User: The target is the T9SS type A sorting domain-containing protein from Chryseobacterium.

Target sequence: MPPGEANQEKATFNVFPNPVAKGNTLYFNRAQGYELYDMSGKLTKKEKNALTIPTSELSSGIYVMKTTDGYTKRIIVK

Starting nanobody, numbered sequentially: EVQLLESGGGLVQPGGSLRLSCAASGRTGIFDSMAWFRQAPGKERELVSEISIRAQIDYADSVKGRFTISRDNSKNTLYLQMNSLKPEDTAVYYCNALDIGRGGLLDYWGQGTLVTVSS

Backbone model:
């Protein structure tokens, strides 16, 4: 085990724009599977592998995204 | 049951500093994510900063370089160090915590702590 060696760093997960105006598209910095929850805890979108998320069907509010590789990020739809 | 209690708010002059704390009770494990939000009078609540279990930290552009989020897992406490405070930072600051599990999301909010920055 080579302590102190940086693990091969996974690219930091980014999604933009955040906040996003309703009706605009969110973009990932890399393709991801994800689950998107509203703040009542309801799953609102799920995709196995995507680069973008359309927001036209989402209500304004705070959402939480969890990616299949374990990242969590709050998404603000205005 | 999980409860979040913010503290550390107060009145401070521009350029001053405050440190906010959010103590979590009713849970022994680490949340998937914790965050600070703020809401100024007449404005929408906005995300200030978040820190995830994978240690990714994000800041709103308006606070980068001035605010520092951190947490002490041994005390289950989230912190926000606020430096170089401006009148625009005046708001009620809310702690938020998330658990993401099989079948859904659980979120928790504190009642908030008031920060007033005035000359």
């Amino acid at each position: 085990m080579p302590p102190g060696e940086a693990n091969q760093e996974k690219a930091t997960f980014n999604v933009f724009p955040n906040p996003v105006a309703k009706g605009n598209t969110l973009y990932f910095n890399r393709a991801q599977g994800y689950e998107l929850y509203d703040m009542s805890g309801k799953l609102t979108k799920k995709e196995k592998n995507a680069l973008t998320i359309p927001t036209s069907e989402l209500s304004s509010g705070i959402y939480v995204m969890k990616t299949t590789d374990g990242y969590t990020k709050r998404i603000i739809v205005k | 049951e999980v409860q979040l209690l913010e503290s550390g708010g107060g009145l401070v002059q521009p350029g001053g500093s405050l440190r906010l704390s959010c103590a979590a009770s009713g849970r022994t494990g680490i949340f998937d994510s914790m965050a600070w939000f703020r809401q100024a009078p007449g404005k929408e609540r906005e995300l200030v900063s978040e820190i995830s279990i994978r240690a990714q930290i994000d800041y709103a552009d308006s606070v980068k370089g001035r605010f520092t989020i951190s947490r002490d897992n041994s005390k289950n406490t989230l912190y926000l160090q606020m430096n170089s405070l401006k009148p625009e930072d005046t708001a009620v600051y809310y702690c938020n915590a998330l658990d993401i599990g099989r079948g859904g999301l659980l979120d928790y909010w504190g009642q908030g702590t008031l920060v007033t920055v005035s000359s």

Advisor: All structures and binding outcomes here are computed predictions, with no measurements behind them.

User: Does the G104L mutant lose or gain affinity relative to the starting design?

Advisor: Neither, by prediction. In the binder's CDR3, leucine only grazes target Y37 and G41, as glycine does, while neighboring binder L105 loses contact with target M39. The start remains the working design.

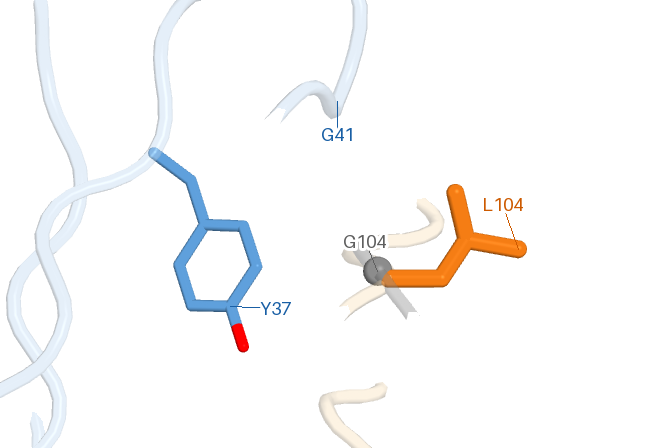
G104L near target Y37 and G41, with the old residue gray, the new one orange and the target blue. Only one of the repeated predictions is pictured each time, with dashes for its possible hydrogen bonds; a bond that most other predictions lack is treated as absent in the text.

User: Any binding penalty from A35R+E50G+L98I+D107N?

Advisor: Yes, a large predicted penalty, with no reliable pose. In the working design, binder A35, E50 and L98 all touch target R74, E50 forms salt bridges to target K73 and R74, and binder D107 meets target M39. Removing an acid and adding arginine beside those positive residues is plausibly costly, though no edit is isolated.

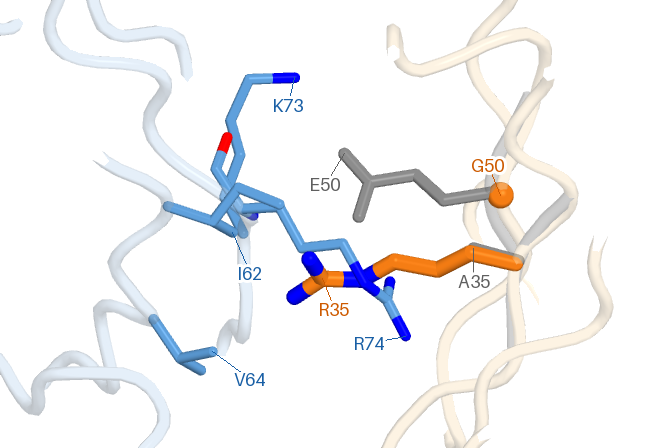
A35R and E50G overlaid on the earlier pose, with target I62, V64, K73 and R74.

User: How would G104M change the interaction with the target?

Advisor: It likely wouldn't change the predicted strength. Methionine, too, only skims target Y37 and G41. Binder D32 gains a salt bridge to target K66, while binder I100 and L105 lose target T72 and M39, respectively.

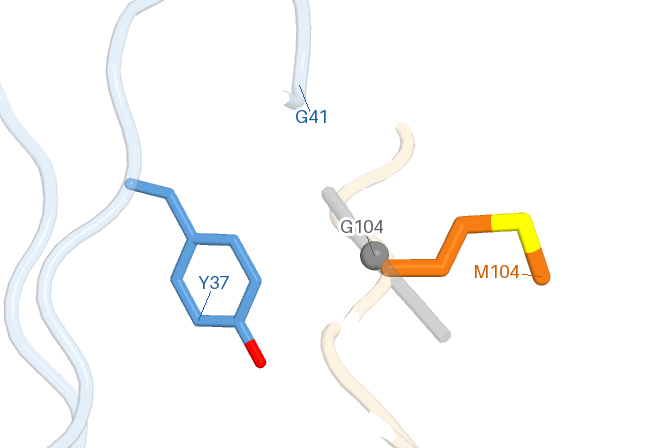
G104M beside target Y37 and G41.

User: Does Q56F improve binding?

Advisor: No, it's predicted to be roughly neutral. This CDR2 glutamine rests on target T12 and hydrogen-bonds to the backbone of target F13. Phenylalanine cannot make that bond and lies against target Y71 and K73 instead, apparently an even trade.

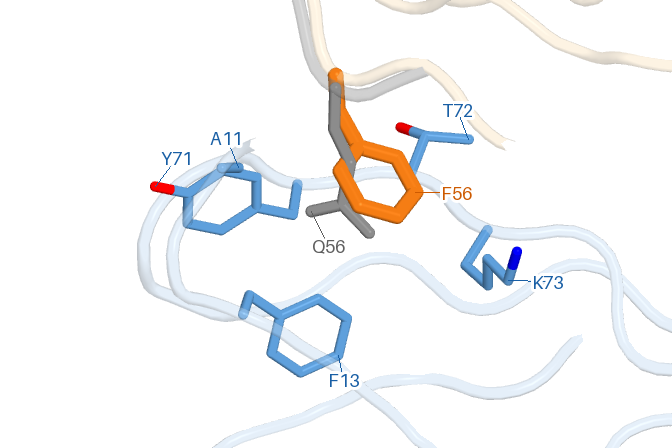
Q56F with target F13, Y71 and K73, the old binder overlaid on the new pose.

User: Is G104V enhancing, neutral or detrimental?

Advisor: Neutral in the model. Valine brushes only target Y37. Again, binder D32 pairs with target K66 and binder L105 leaves target M39. Position 104 seems too peripheral for a hydrophobic side chain to bury much surface.

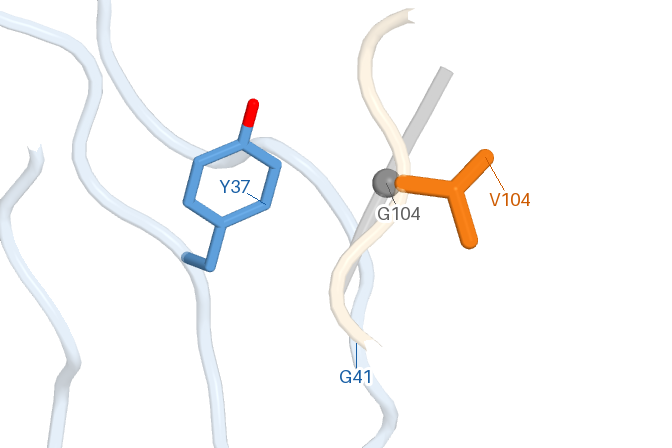
G104V near target Y37 and G41.

User: Does D58Q leave binding better or worse?

Advisor: Neither; predicted binding is about equal. The CDR2 salt bridge to target K73 gives way to packing there, plus hydrogen bonds to target N18 and the R74 backbone. These may offset the losses, which include binder E50's bridge to K73 and binder I100's contact with target T72. The working design is unchanged.

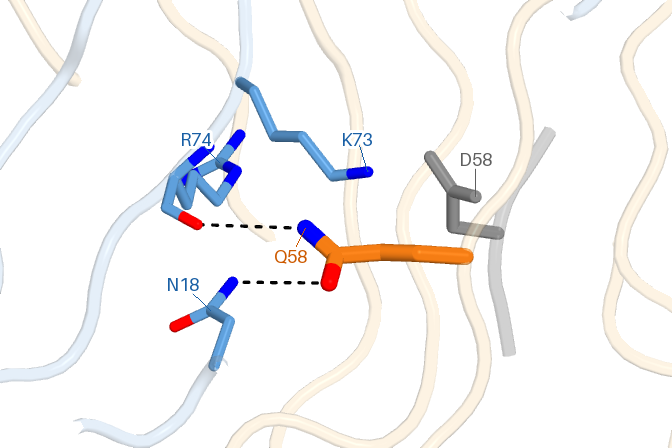
D58Q with target N18, K73 and R74.

User: Does S52D lose or gain affinity?

Advisor: It gains a great deal of predicted affinity. Serine in CDR2 hardly reaches target T72, whereas aspartate sits against it and hydrogen-bonds to its backbone. A short acceptor seems well suited to this exposed strand, with positive target residues nearby. The bridge from binder D32 to target K66 also appears, but neutral mutants have it too. This becomes the working design.

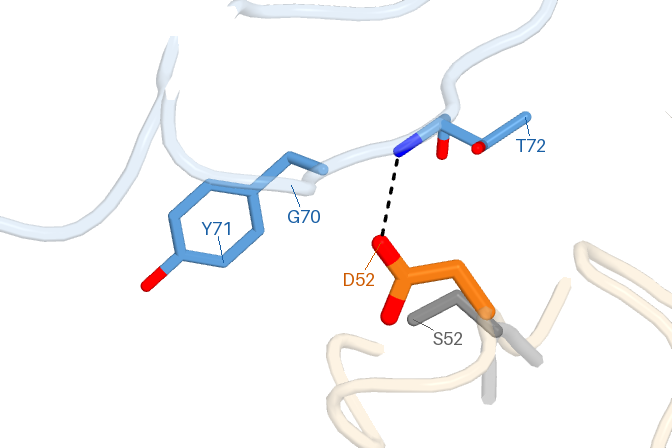
S52D beside target G70, Y71 and T72.

User: Is there a penalty from D32Y+S33G+D52W+L98I?

Advisor: Yes, a heavy one is predicted, and the model cannot place the binder confidently. The edits remove side chains that bond to target K66 (binder D32), R74 (binder S33) and T72 (binder D52), and reshape binder L98 over target V64 and R74. Their individual costs cannot be separated.

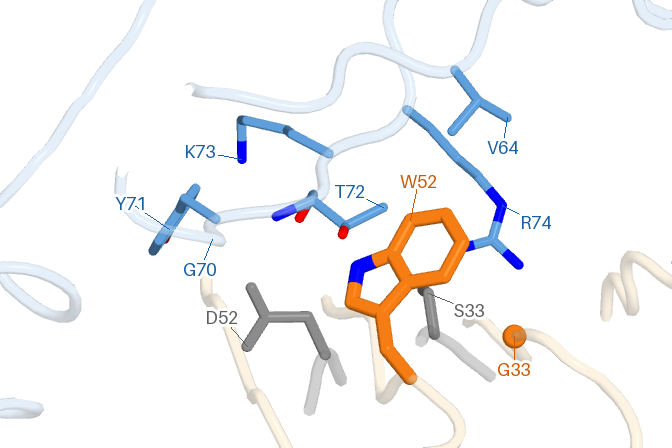
D52W and S33G with target V64, Y71, T72, K73 and R74.

User: How would G103I change the interaction?

Advisor: Predicted binding stays about the same. This CDR3 glycine only brushes target Y37, and isoleucine makes no lasting contact, so little seems to be at stake.

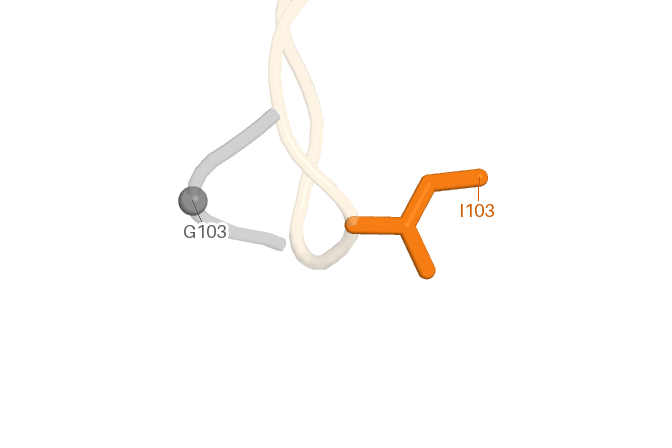
G103I, the old binder overlaid on the new pose, with no target residue close enough to draw.

User: Does D52H improve binding?

Advisor: No, it makes predicted binding far worse. Histidine still touches target T72 but loses the backbone hydrogen bond and the negative charge. Binder E50 and R54 also lose packing against target K73 and G70, respectively. Contact with T72 alone appears insufficient.

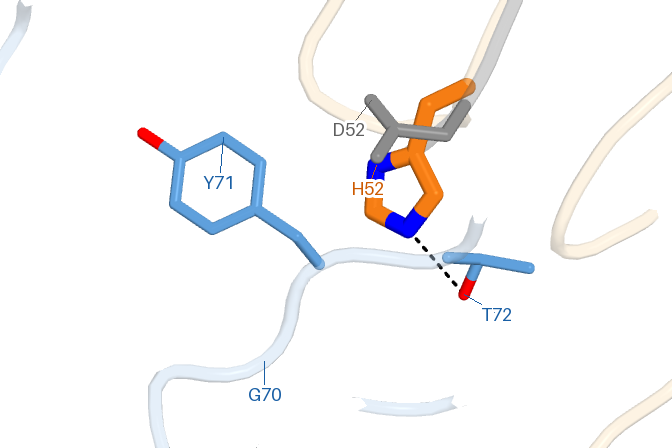
D52H beside target G70, Y71 and T72.

User: How would you classify A35Q+R54K+D58M+G104D?

Advisor: Strongly detrimental by prediction, with no dependable pose. In the working design, binder A35 touches target R74, binder R54 engages target D69 through Y71, binder D58 pairs with target K73, and binder G104 is marginal. Glutamine at 35 might crowd R74, but any of these edits could contribute.

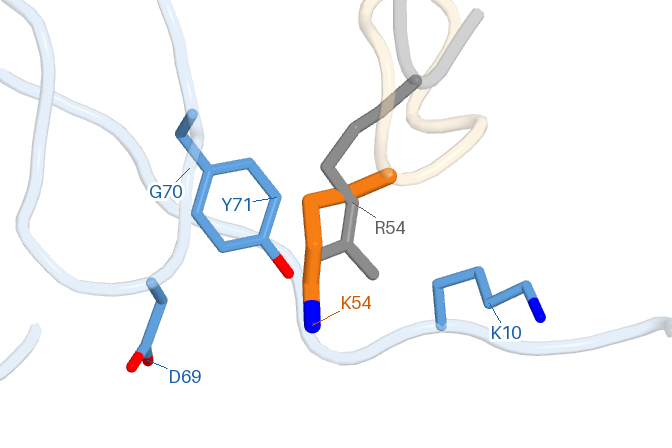
R54K with target K10, D69, G70 and Y71.

User: Is binding better or worse with R54P?

Advisor: Worse, the model says. The CDR2 arginine hydrogen-bonds to the target's D69 backbone and lies along its G70 and Y71. Proline keeps only the Y71 contact, presumably because it lacks both the reach and a hydrogen-bond donor.

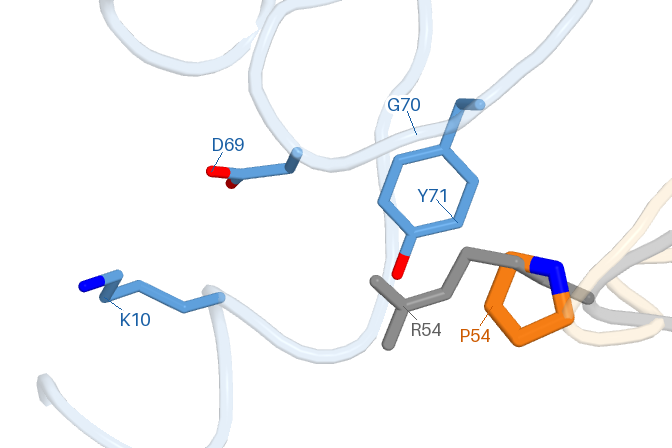
R54P with target K10, D69, G70 and Y71.

User: Does S33Y+D52L+G103P+L105I lose or gain affinity?

Advisor: It loses much predicted affinity, and no trustworthy pose emerges. The side chains of binder S33 and D52, which bond to target R74 and T72, are replaced by bulkier ones. Proline may constrain CDR3, and isoleucine reshapes binder L105, which covers target Y37, M39, G41 and V64. The blame cannot be divided.

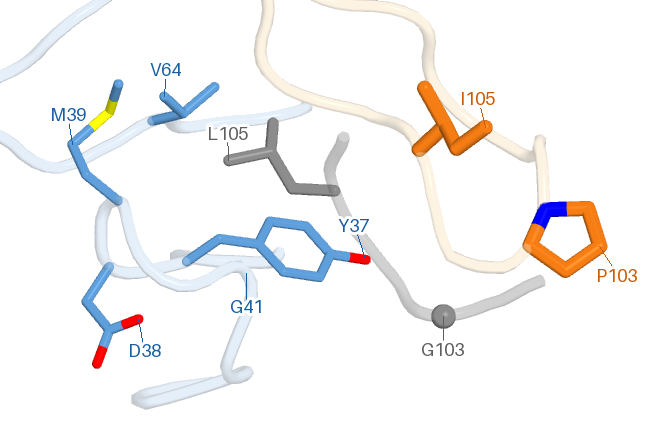
L105I and G103P overlaid on the earlier pose, with target Y37, M39, G41 and V64.

User: Any penalty from D52Y?

Advisor: Yes, a large one in the model. Tyrosine touches target T72 and K73 and bonds to the R74 backbone, but the T72 backbone bond disappears. Binder S33 loses T72 and R74, and binder A35 loses R74. The ring's new contacts seem to come at its neighbors' expense.

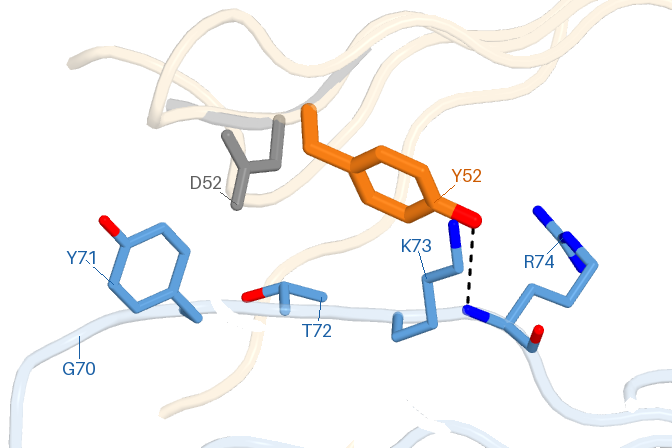
D52Y with target Y71, T72, K73 and R74.

User: What would D32S+D52G+R54K+L98F do to the interaction?

Advisor: It is expected to weaken it. Binder S32 and G52 scarcely touch target T72, and the bonds to target K66 and the T72 backbone are gone. Binder K54 keeps arginine's contacts, and binder F98 adds T72 to target V64 and R74. Binder W109 gains target I62, while binder S33 loses T72. Losing D52 is a likely contributor, given the single edits there.

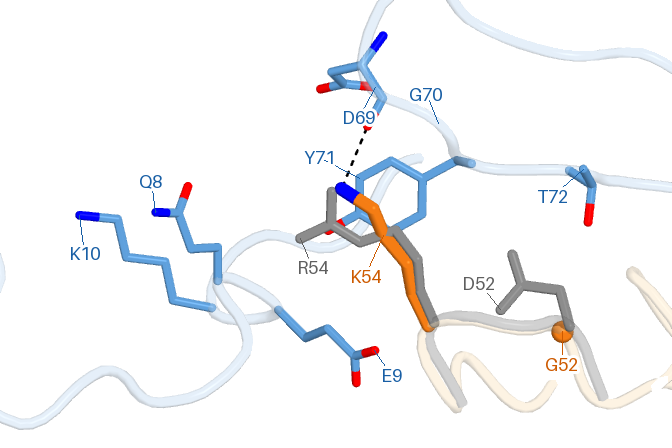
R54K and D52G with target D69, G70, Y71 and T72.

User: Does D107V improve binding?

Advisor: Yes, by prediction. Both residues at this CDR3 position lie against target M39, but valine probably suits that nonpolar side chain better than a charged carboxylate does. Binder L47 gains target I76, while binder L105 leaves M39. D107V joins S52D in the working design.

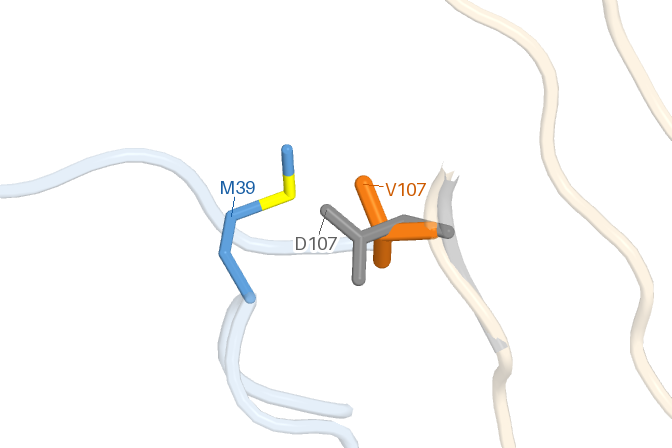
D107V beside target M39.

User: Is D32N+L98V+D99R+G104R enhancing, neutral or detrimental?

Advisor: Enhancing, in the predictions. Binder N32 trades the salt bridge with target K66 for packing on target T72, and binder V98 keeps target V64 but releases R74. Position 99 still has no stable contact, and binder R104 only skims target Y37 and G41. Binder L105 gains a backbone-to-backbone hydrogen bond with G41, while binder L47 loses target I76. CDR3 may be seated better, but no single edit can take credit. All four enter the working design.

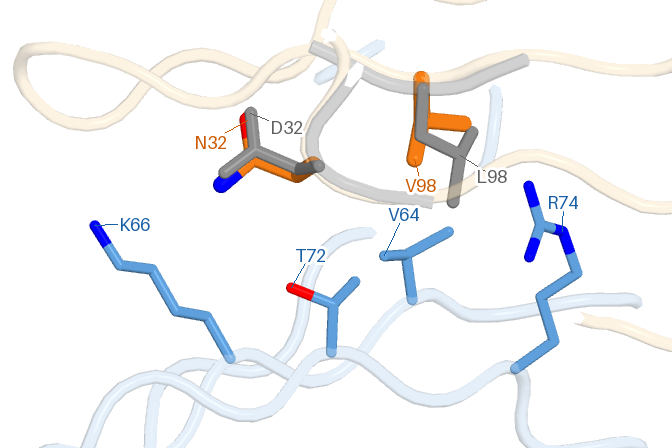
L98V and D32N with target V64, K66, T72 and R74.

User: Does T28I+F31L+N32D+S33D leave binding better or worse?

Advisor: Worse, as modelled. Within CDR1, positions 28 and 31 stay off the target, and D32 largely withdraws from target T72. Binder D33 hydrogen-bonds to T72 and turns serine's hydrogen bond with target R74 into a salt bridge. Yet binder A35 and F37 lose R74, and binder E50 loses its bridge to target K73, though binder L47 regains target I76. The new charge pair may disturb the fit around R74, but that edit isn't isolated.

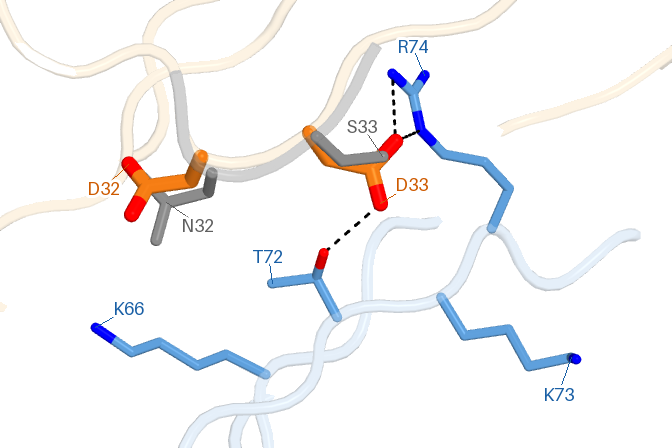
S33D and N32D with target K66, T72, K73 and R74.

User: Which design is best overall, and what does this target want?

Advisor: The best carries D32N+S52D+L98V+D99R+G104R+D107V, with a confidently modelled interface and far better predicted binding than the start.

Its sequence: EVQLLESGGGLVQPGGSLRLSCAASGRTGIFNSMAWFRQAPGKERELVSEIDIRAQIDYADSVKGRFTISRDNSKNTLYLQMNSLKPEDTAVYYCNAVRIGRGRLLVYWGQGTLVTVSS

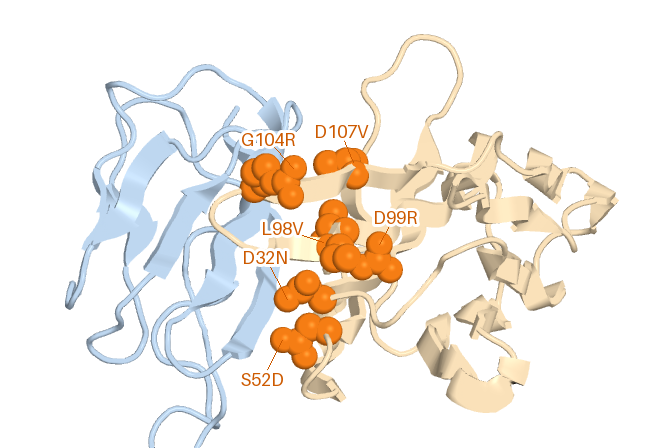
The final complex, target pale blue and binder pale orange, with changed side chains as orange spheres.

The predictions favor a close polar fit along the target strand from T72 to R74. Binder D52, short and acidic, bonds to the T72 backbone, and binder E50 pairs with K73 and R74. Small S33 and A35, with F37, L47 and N96, complete the binder's surround for R74. At binder 54, a long hydrogen-bond donor reaches the target's D69 backbone.

They also favor nonpolar side chains over target Y37, M39, V64 and I62, supplied by binder V98, I100, L105, V107, W109 and F37. Valine is preferred to aspartate at 107. Binder positions 56, 58, 103 and 104 tolerate the single edits tried, without gain.

The predictions argue against histidine or tyrosine at binder 52, proline at 54 and, less certainly, changing several residues around target R74 at once.